A tryptophan, one residue from the C terminus of a DUF3024 domain-containing protein from Paenibacillus, was the most distinctive feature of the target site. It lay in a loop, while much of the remaining site was helical. The binder was a nanobody (VHH).

Target sequence: MDDFTKKRIQKIMDNYTQNAVPEHVKSQMKVNYKIRGNHVTLIEERQAFRSEQWVEMPVAQFRLDEKAWKIYWQDSKGRWHFIDDIEPNEDFETQLKIVDEGHNGMFWG

Starting nanobody: QVQLVESGGGLVRPGGSLRLSCAASGSTFGIRAMGWYRQAPGKQRELVARISSRGNIDYADSVKGRFTISRDNAKNAVYLQMNSLKPEDTAVYYCNAWKNVLTAKDYWGQGTQVTVSS

All structures and outcomes described here were predicted by a model, and none was measured. Residues are numbered sequentially along each chain, without an antibody numbering scheme.

In the starting complex, R32 in the binder's CDR1 paired with target D100 and rested against that tryptophan, target W108. From CDR2, R50, S53 and D58 made polar contacts with target Q28, W108 and R46, respectively. CDR3 covered target Y16, N19 to P22, V25 and M29 and reached K97 and D100, while binder Y37, D106 and the binder's own W108 gathered around target H24. Each variant was made from, and compared with, the best design so far, called the reference.

## Variant 1: R32T/S52I

The pair R32T/S52I was predicted to impair binding. Binder R32 had formed a salt bridge with target D100 and a hydrogen bond to its backbone, whereas binder S52 had only grazed target R46. The variant could not be placed reliably on the target. Loss of the arginine was the likelier cause, although the two substitutions were not separated here.

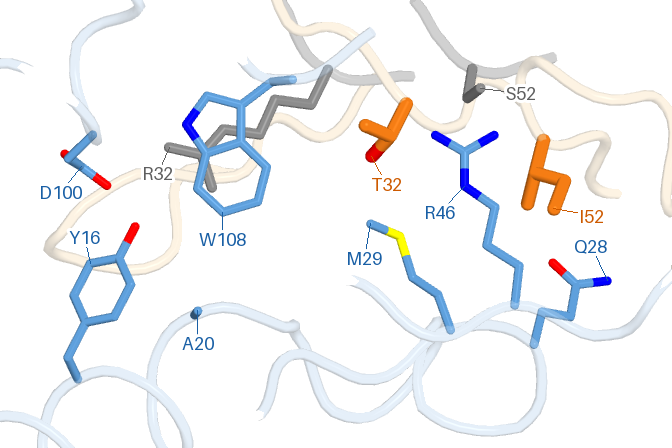
R32T/S52I near target R46, D100 and W108, with old side chains in gray, new ones in orange and target residues in blue. Each close-up shows one of several predicted models, with close polar atoms joined by dashes; the text follows the consensus of the predictions, so the two can differ.

## Variant 2: R32Q

With R32Q alone, computed binding went down, and no dependable complex emerged. Glutamine can donate hydrogen bonds, but it is neutral and shorter than arginine. It probably could not replace a side chain that both paired with target D100 and lay against target W108.

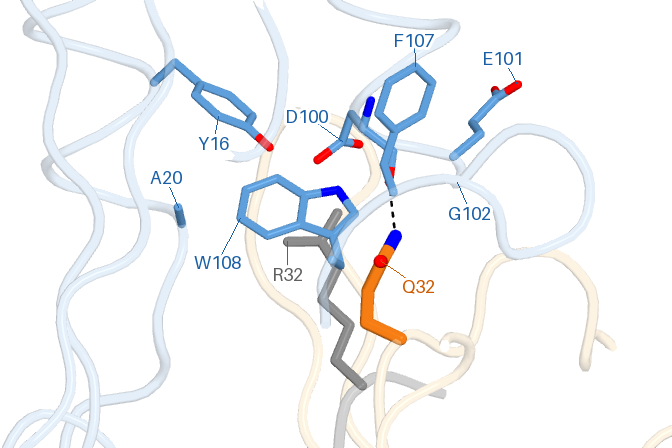
R32Q beside target Y16, D100 and W108.

## Variant 3: N56F/T103V

N56F/T103V was computed to be favorable and became the reference. In CDR2, N56 had scarcely reached target R46, but F56 packed against both R46 and M57. In CDR3, V103 settled on target N19, which threonine had only brushed. Binder R54 also gained a hydrogen bond to the backbone of target P58, and binder A104 a contact with target A20. Both substitutions added nonpolar surface where contact had been loose, and either may have supplied the benefit.

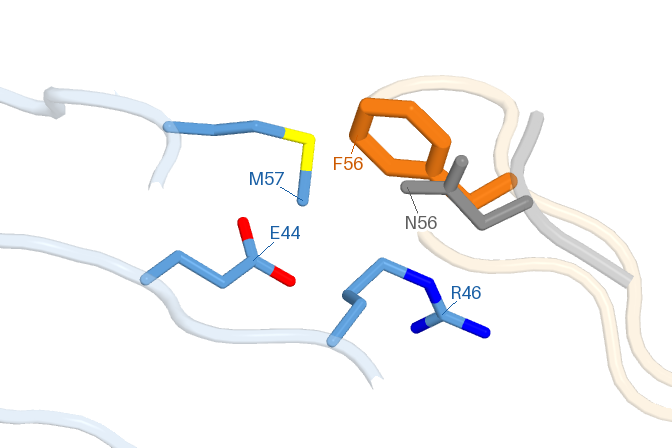
N56F with target E44, R46 and M57.

## Variant 4: F56Y/D106G

Predicted binding was greatly reduced by F56Y/D106G. In the reference, D106 of CDR3 hydrogen-bonded to target H24 and packed against P22 and H24. Glycine removed that side chain and may have loosened the loop, while tyrosine added a hydroxyl to the ring that had lain on target R46 and M57. Without a trustworthy structure or single substitutions, the loss could not be apportioned.

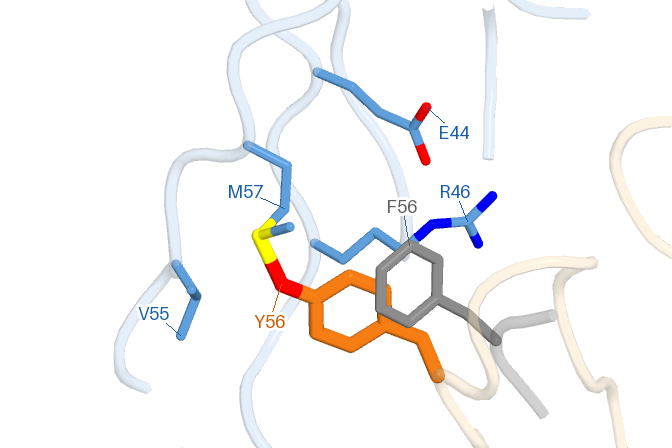
F56Y near target R46, V55 and M57.

## Variant 5: V103A

V103A left predicted binding essentially unchanged. The smaller alanine kept only a marginal contact with target N19, so the valine's packing there appeared to matter little. This pointed indirectly to F56 as the more useful part of variant 3. The reference retained V103.

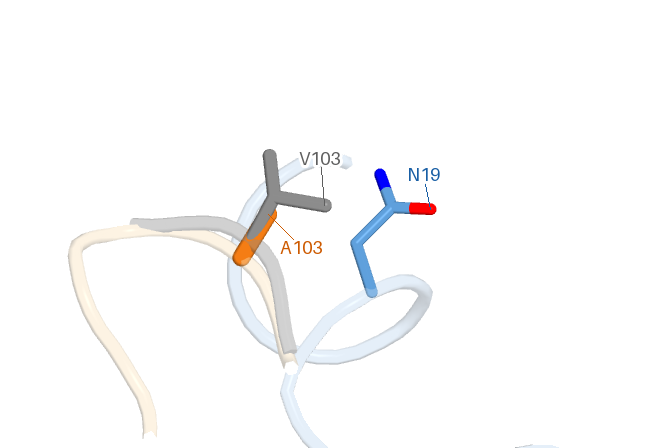
V103A next to target N19.

## Variant 6: R54H/D106Y

R54H/D106Y was computed to be strongly unfavorable. R54 in CDR2 had made a salt bridge with target E44, bonded to the backbone of P58 and leaned on target W108. Histidine is shorter and mostly neutral, and a bulky tyrosine at binder position 106 could have disturbed the contact with target H24. Either change might explain the result, but the variant's position on the target was uncertain.

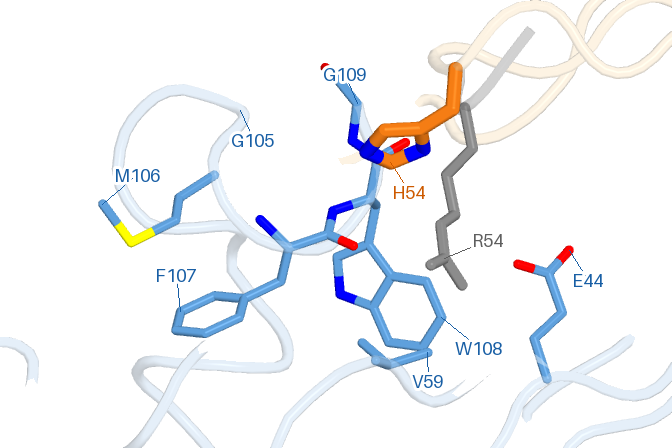
R54H, superimposed on the earlier design's pose, near target E44, V59 and W108.

## Variant 7: A104G

Computed binding went down with A104G. This CDR3 alanine had shared a backbone hydrogen bond with target N19 and nestled against A20, V21 and P22. Glycine can make the same backbone bond, so the missing methyl group or added flexibility was the more plausible cause. No reliable arrangement was obtained to check this.

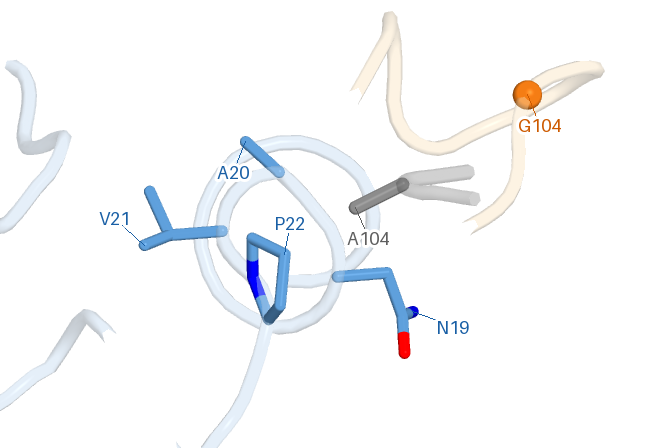
A104G, overlaid on the earlier design's pose, with target N19, A20, V21 and P22.

## Variant 8: R32L/L102I

R32L/L102I was predicted to impair binding severely, and the binding geometry was left unresolved. Leucine at binder position 32 offered no charge to target D100. In CDR3, L102 had packed against target Y16 and D100 and bonded to D100 through its own backbone, a fit that the β-branched isoleucine may have strained. The earlier R32Q result made the arginine a suspect without clearing L102I.

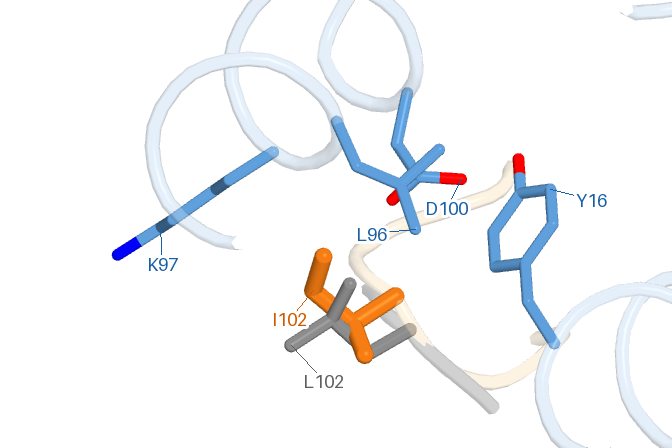
L102I among target Y16, L96, K97 and D100.

## Variant 9: R50I

With R50I, computed binding went up sharply, and the substitution was carried forward. R50 in CDR2 had packed against target V25 and hydrogen-bonded to Q28, whereas isoleucine only skimmed V25 and M29.

The surrounding interface shifted. Binder L47 now met target Q28, binder S52 met target M29, and binder R54 bonded to the backbone of target M57. In exchange, binder D58 lost its salt bridge with target R46, and binder F56 and W98 lost contact with target M57 and M29, respectively. Isoleucine's own contacts did not explain the gain. Removing a long, charged side chain from beside a nonpolar patch may have let its neighbors settle more comfortably.

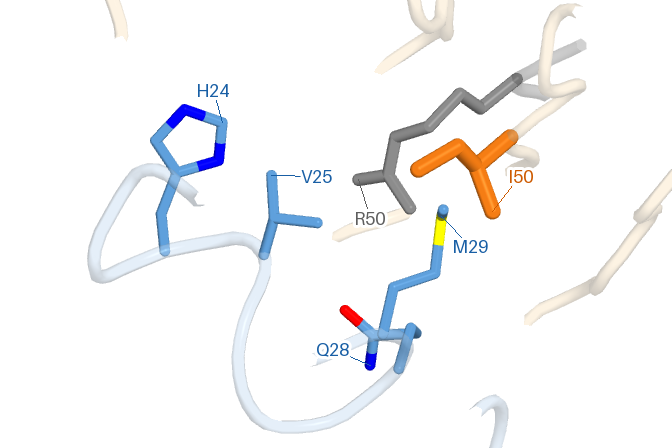
R50I facing target H24, V25, Q28 and M29.

## Variant 10: S53R/N96V

Predicted binding was much reduced for S53R/N96V, which gave no well-defined complex. The small S53 of CDR2 had hydrogen-bonded to the backbone of target W108, while binder N96 had been at the very edge of contact with target H24. Arginine may have been too large for the serine's place, though an effect of valine on the base of CDR3 could not be excluded.

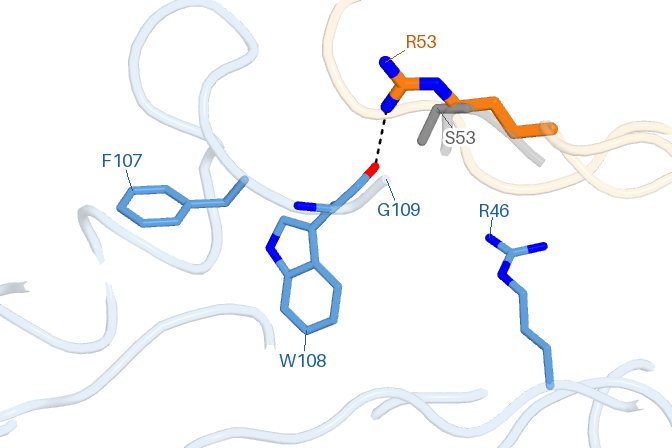
S53R near target R46, F107, W108 and G109.

## Variant 11: R54K/L102M

R54K/L102M was computed to be highly unfavorable. Lysine kept the positive charge but lost the salt bridge with target E44 and the bonds to the M57 and P58 backbone, contacting target G105, W108 and G109. Binder S53 also lost its hydrogen bond. M102, in contrast, kept the leucine's contacts and added target L96 and K97. The contacts therefore pointed toward R54K, although it was not tested alone.

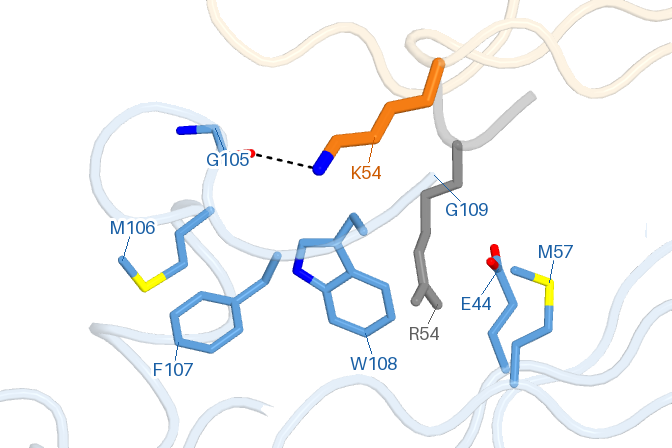
R54K with target E44, M57, G105 and W108.

## Variant 12: S53D

S53D was predicted to impair binding markedly. Aspartate packed against target W108 and G109 and traded the serine's bond to the W108 backbone for one to G109. It also brought a negative charge close to target E44, the partner of binder R54, and R54 lost its bond to target M57. Repulsion and extra bulk probably outweighed the new packing.

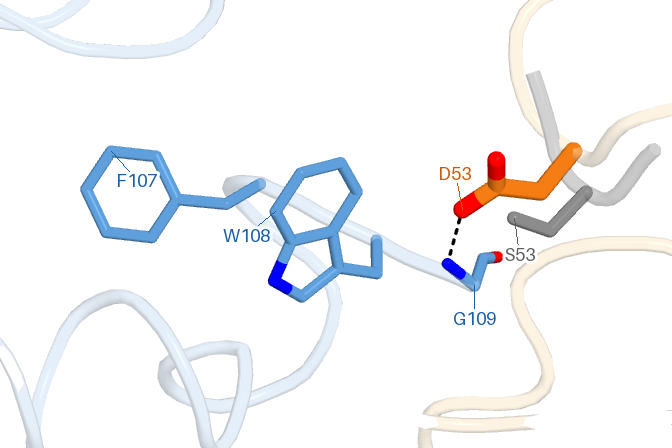
S53D beside target F107, W108 and G109.

## Variant 13: R54N

Computed binding went down steeply with R54N. Asparagine still hydrogen-bonded to target E44 and touched G109, but the salt bridge, the bonds to the target's M57 and P58 backbone, and the packing against target V59 and W108 all disappeared. Taken with the histidine and lysine variants, this suggested that the position needed arginine's combination of reach, charge and hydrogen-bond donors.

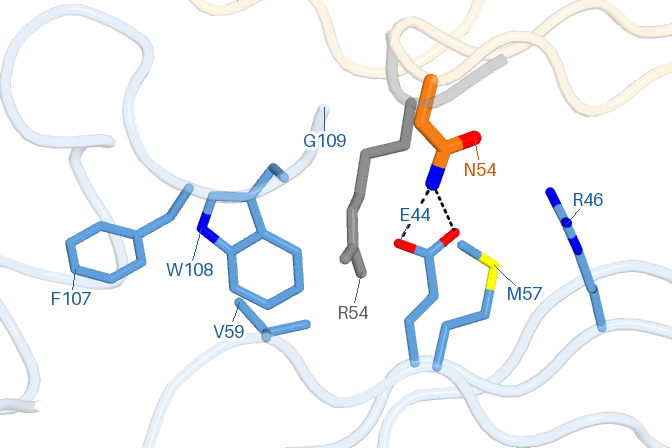
R54N among target E44, M57, V59, W108 and G109.

## Variant 14: N100T

Predicted binding was improved by N100T, which joined the reference. In CDR3, the asparagine had hydrogen-bonded to target Y16 and D100 and packed against A20. Threonine kept that packing and bonded to the A20 backbone instead. Binder R54 gained hydrogen bonds with target R46 and F107, despite coming near the like charge of R46. The compact threonine may have suited the helix surface better, though the gain could also have come through R54.

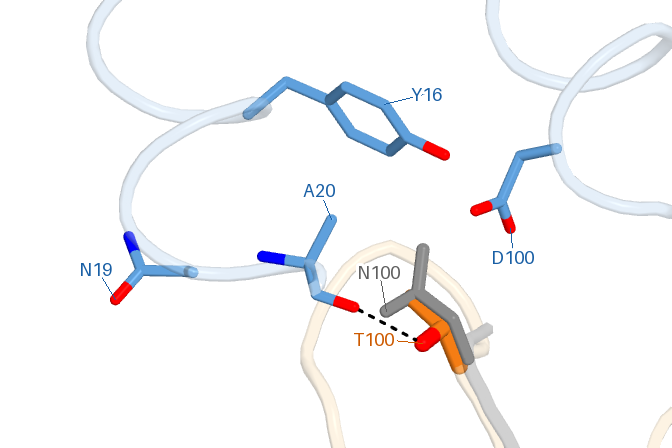
N100T with target Y16, N19, A20 and D100.

## Variant 15: R32K

R32K was computed to be very unfavorable. Lysine preserved the salt bridge and backbone hydrogen bond with target D100 and the contact with target W108, losing only a hydrogen bond that R32 now made to target Y16. That difference hardly accounted for so large a drop. Arginine's flat guanidinium group may have fitted among these residues in a way that an amino group could not.

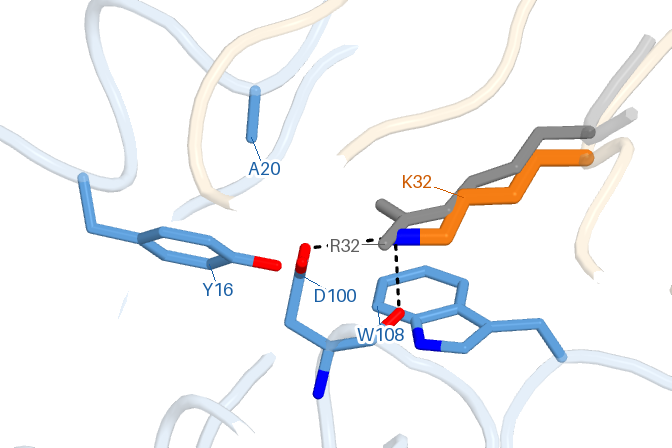
R32K near target Y16, D100 and W108.

## Variant 16: R32T

For R32T alone, predicted binding was greatly reduced, and the nanobody had no convincing placement. Short and neutral, threonine presumably could not link target Y16, D100 and W108. The substitution was thus harmful in this reference even without S52I, its companion in variant 1.

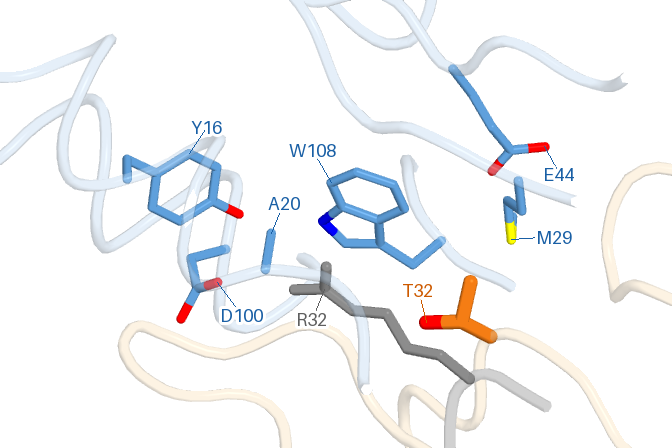
R32T with target Y16, A20, D100 and W108.

## What the predictions favored

The best design was variant 14, carrying R50I/N56F/N100T/T103V. Its predicted binding was greatly improved over the start, and its interface was modelled with confidence.

Final nanobody: QVQLVESGGGLVRPGGSLRLSCAASGSTFGIRAMGWYRQAPGKQRELVAIISSRGFIDYADSVKGRFTISRDNAKNAVYLQMNSLKPEDTAVYYCNAWKTVLVAKDYWGQGTQVTVSS

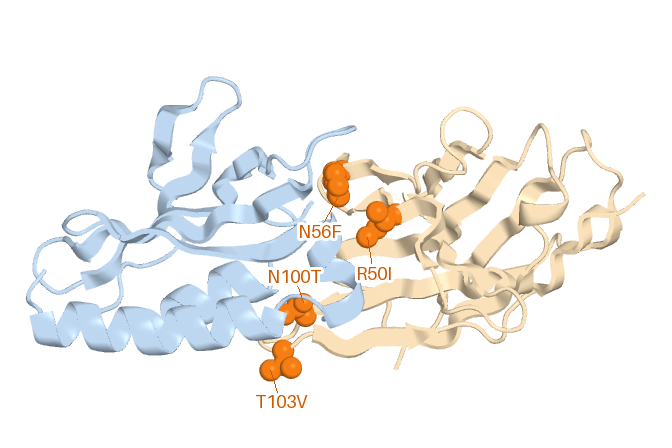
The final complex, with the target in pale blue, the binder in pale orange and the side chains of R50I/N56F/N100T/T103V as orange spheres.

The predictions favored a binder anchored by two arginines, both resting on target W108: R32 paired with target D100, and R54 with target E44. Every variant replacing either fared worse, even with lysine. Beside R54, the small, neutral S53 suited the backbone of the target's C-terminal loop.

Elsewhere on the binder, the preferred residues were isoleucine over arginine at position 50, near target V25 and M29, threonine at 100, against target A20, and probably phenylalanine at 56, which finally lay on target Q28, M29 and R46. Alanine was better than glycine at 104, while 103 accepted valine or alanine. Binder L102 and D106 appeared worth keeping, although they were changed only in pairs, and W98 and Y37 contacted the target but were never varied. The changes to avoid, by these predictions, were replacing either anchoring arginine, placing a negative charge near target E44, and trimming CDR3 contact residues to glycine.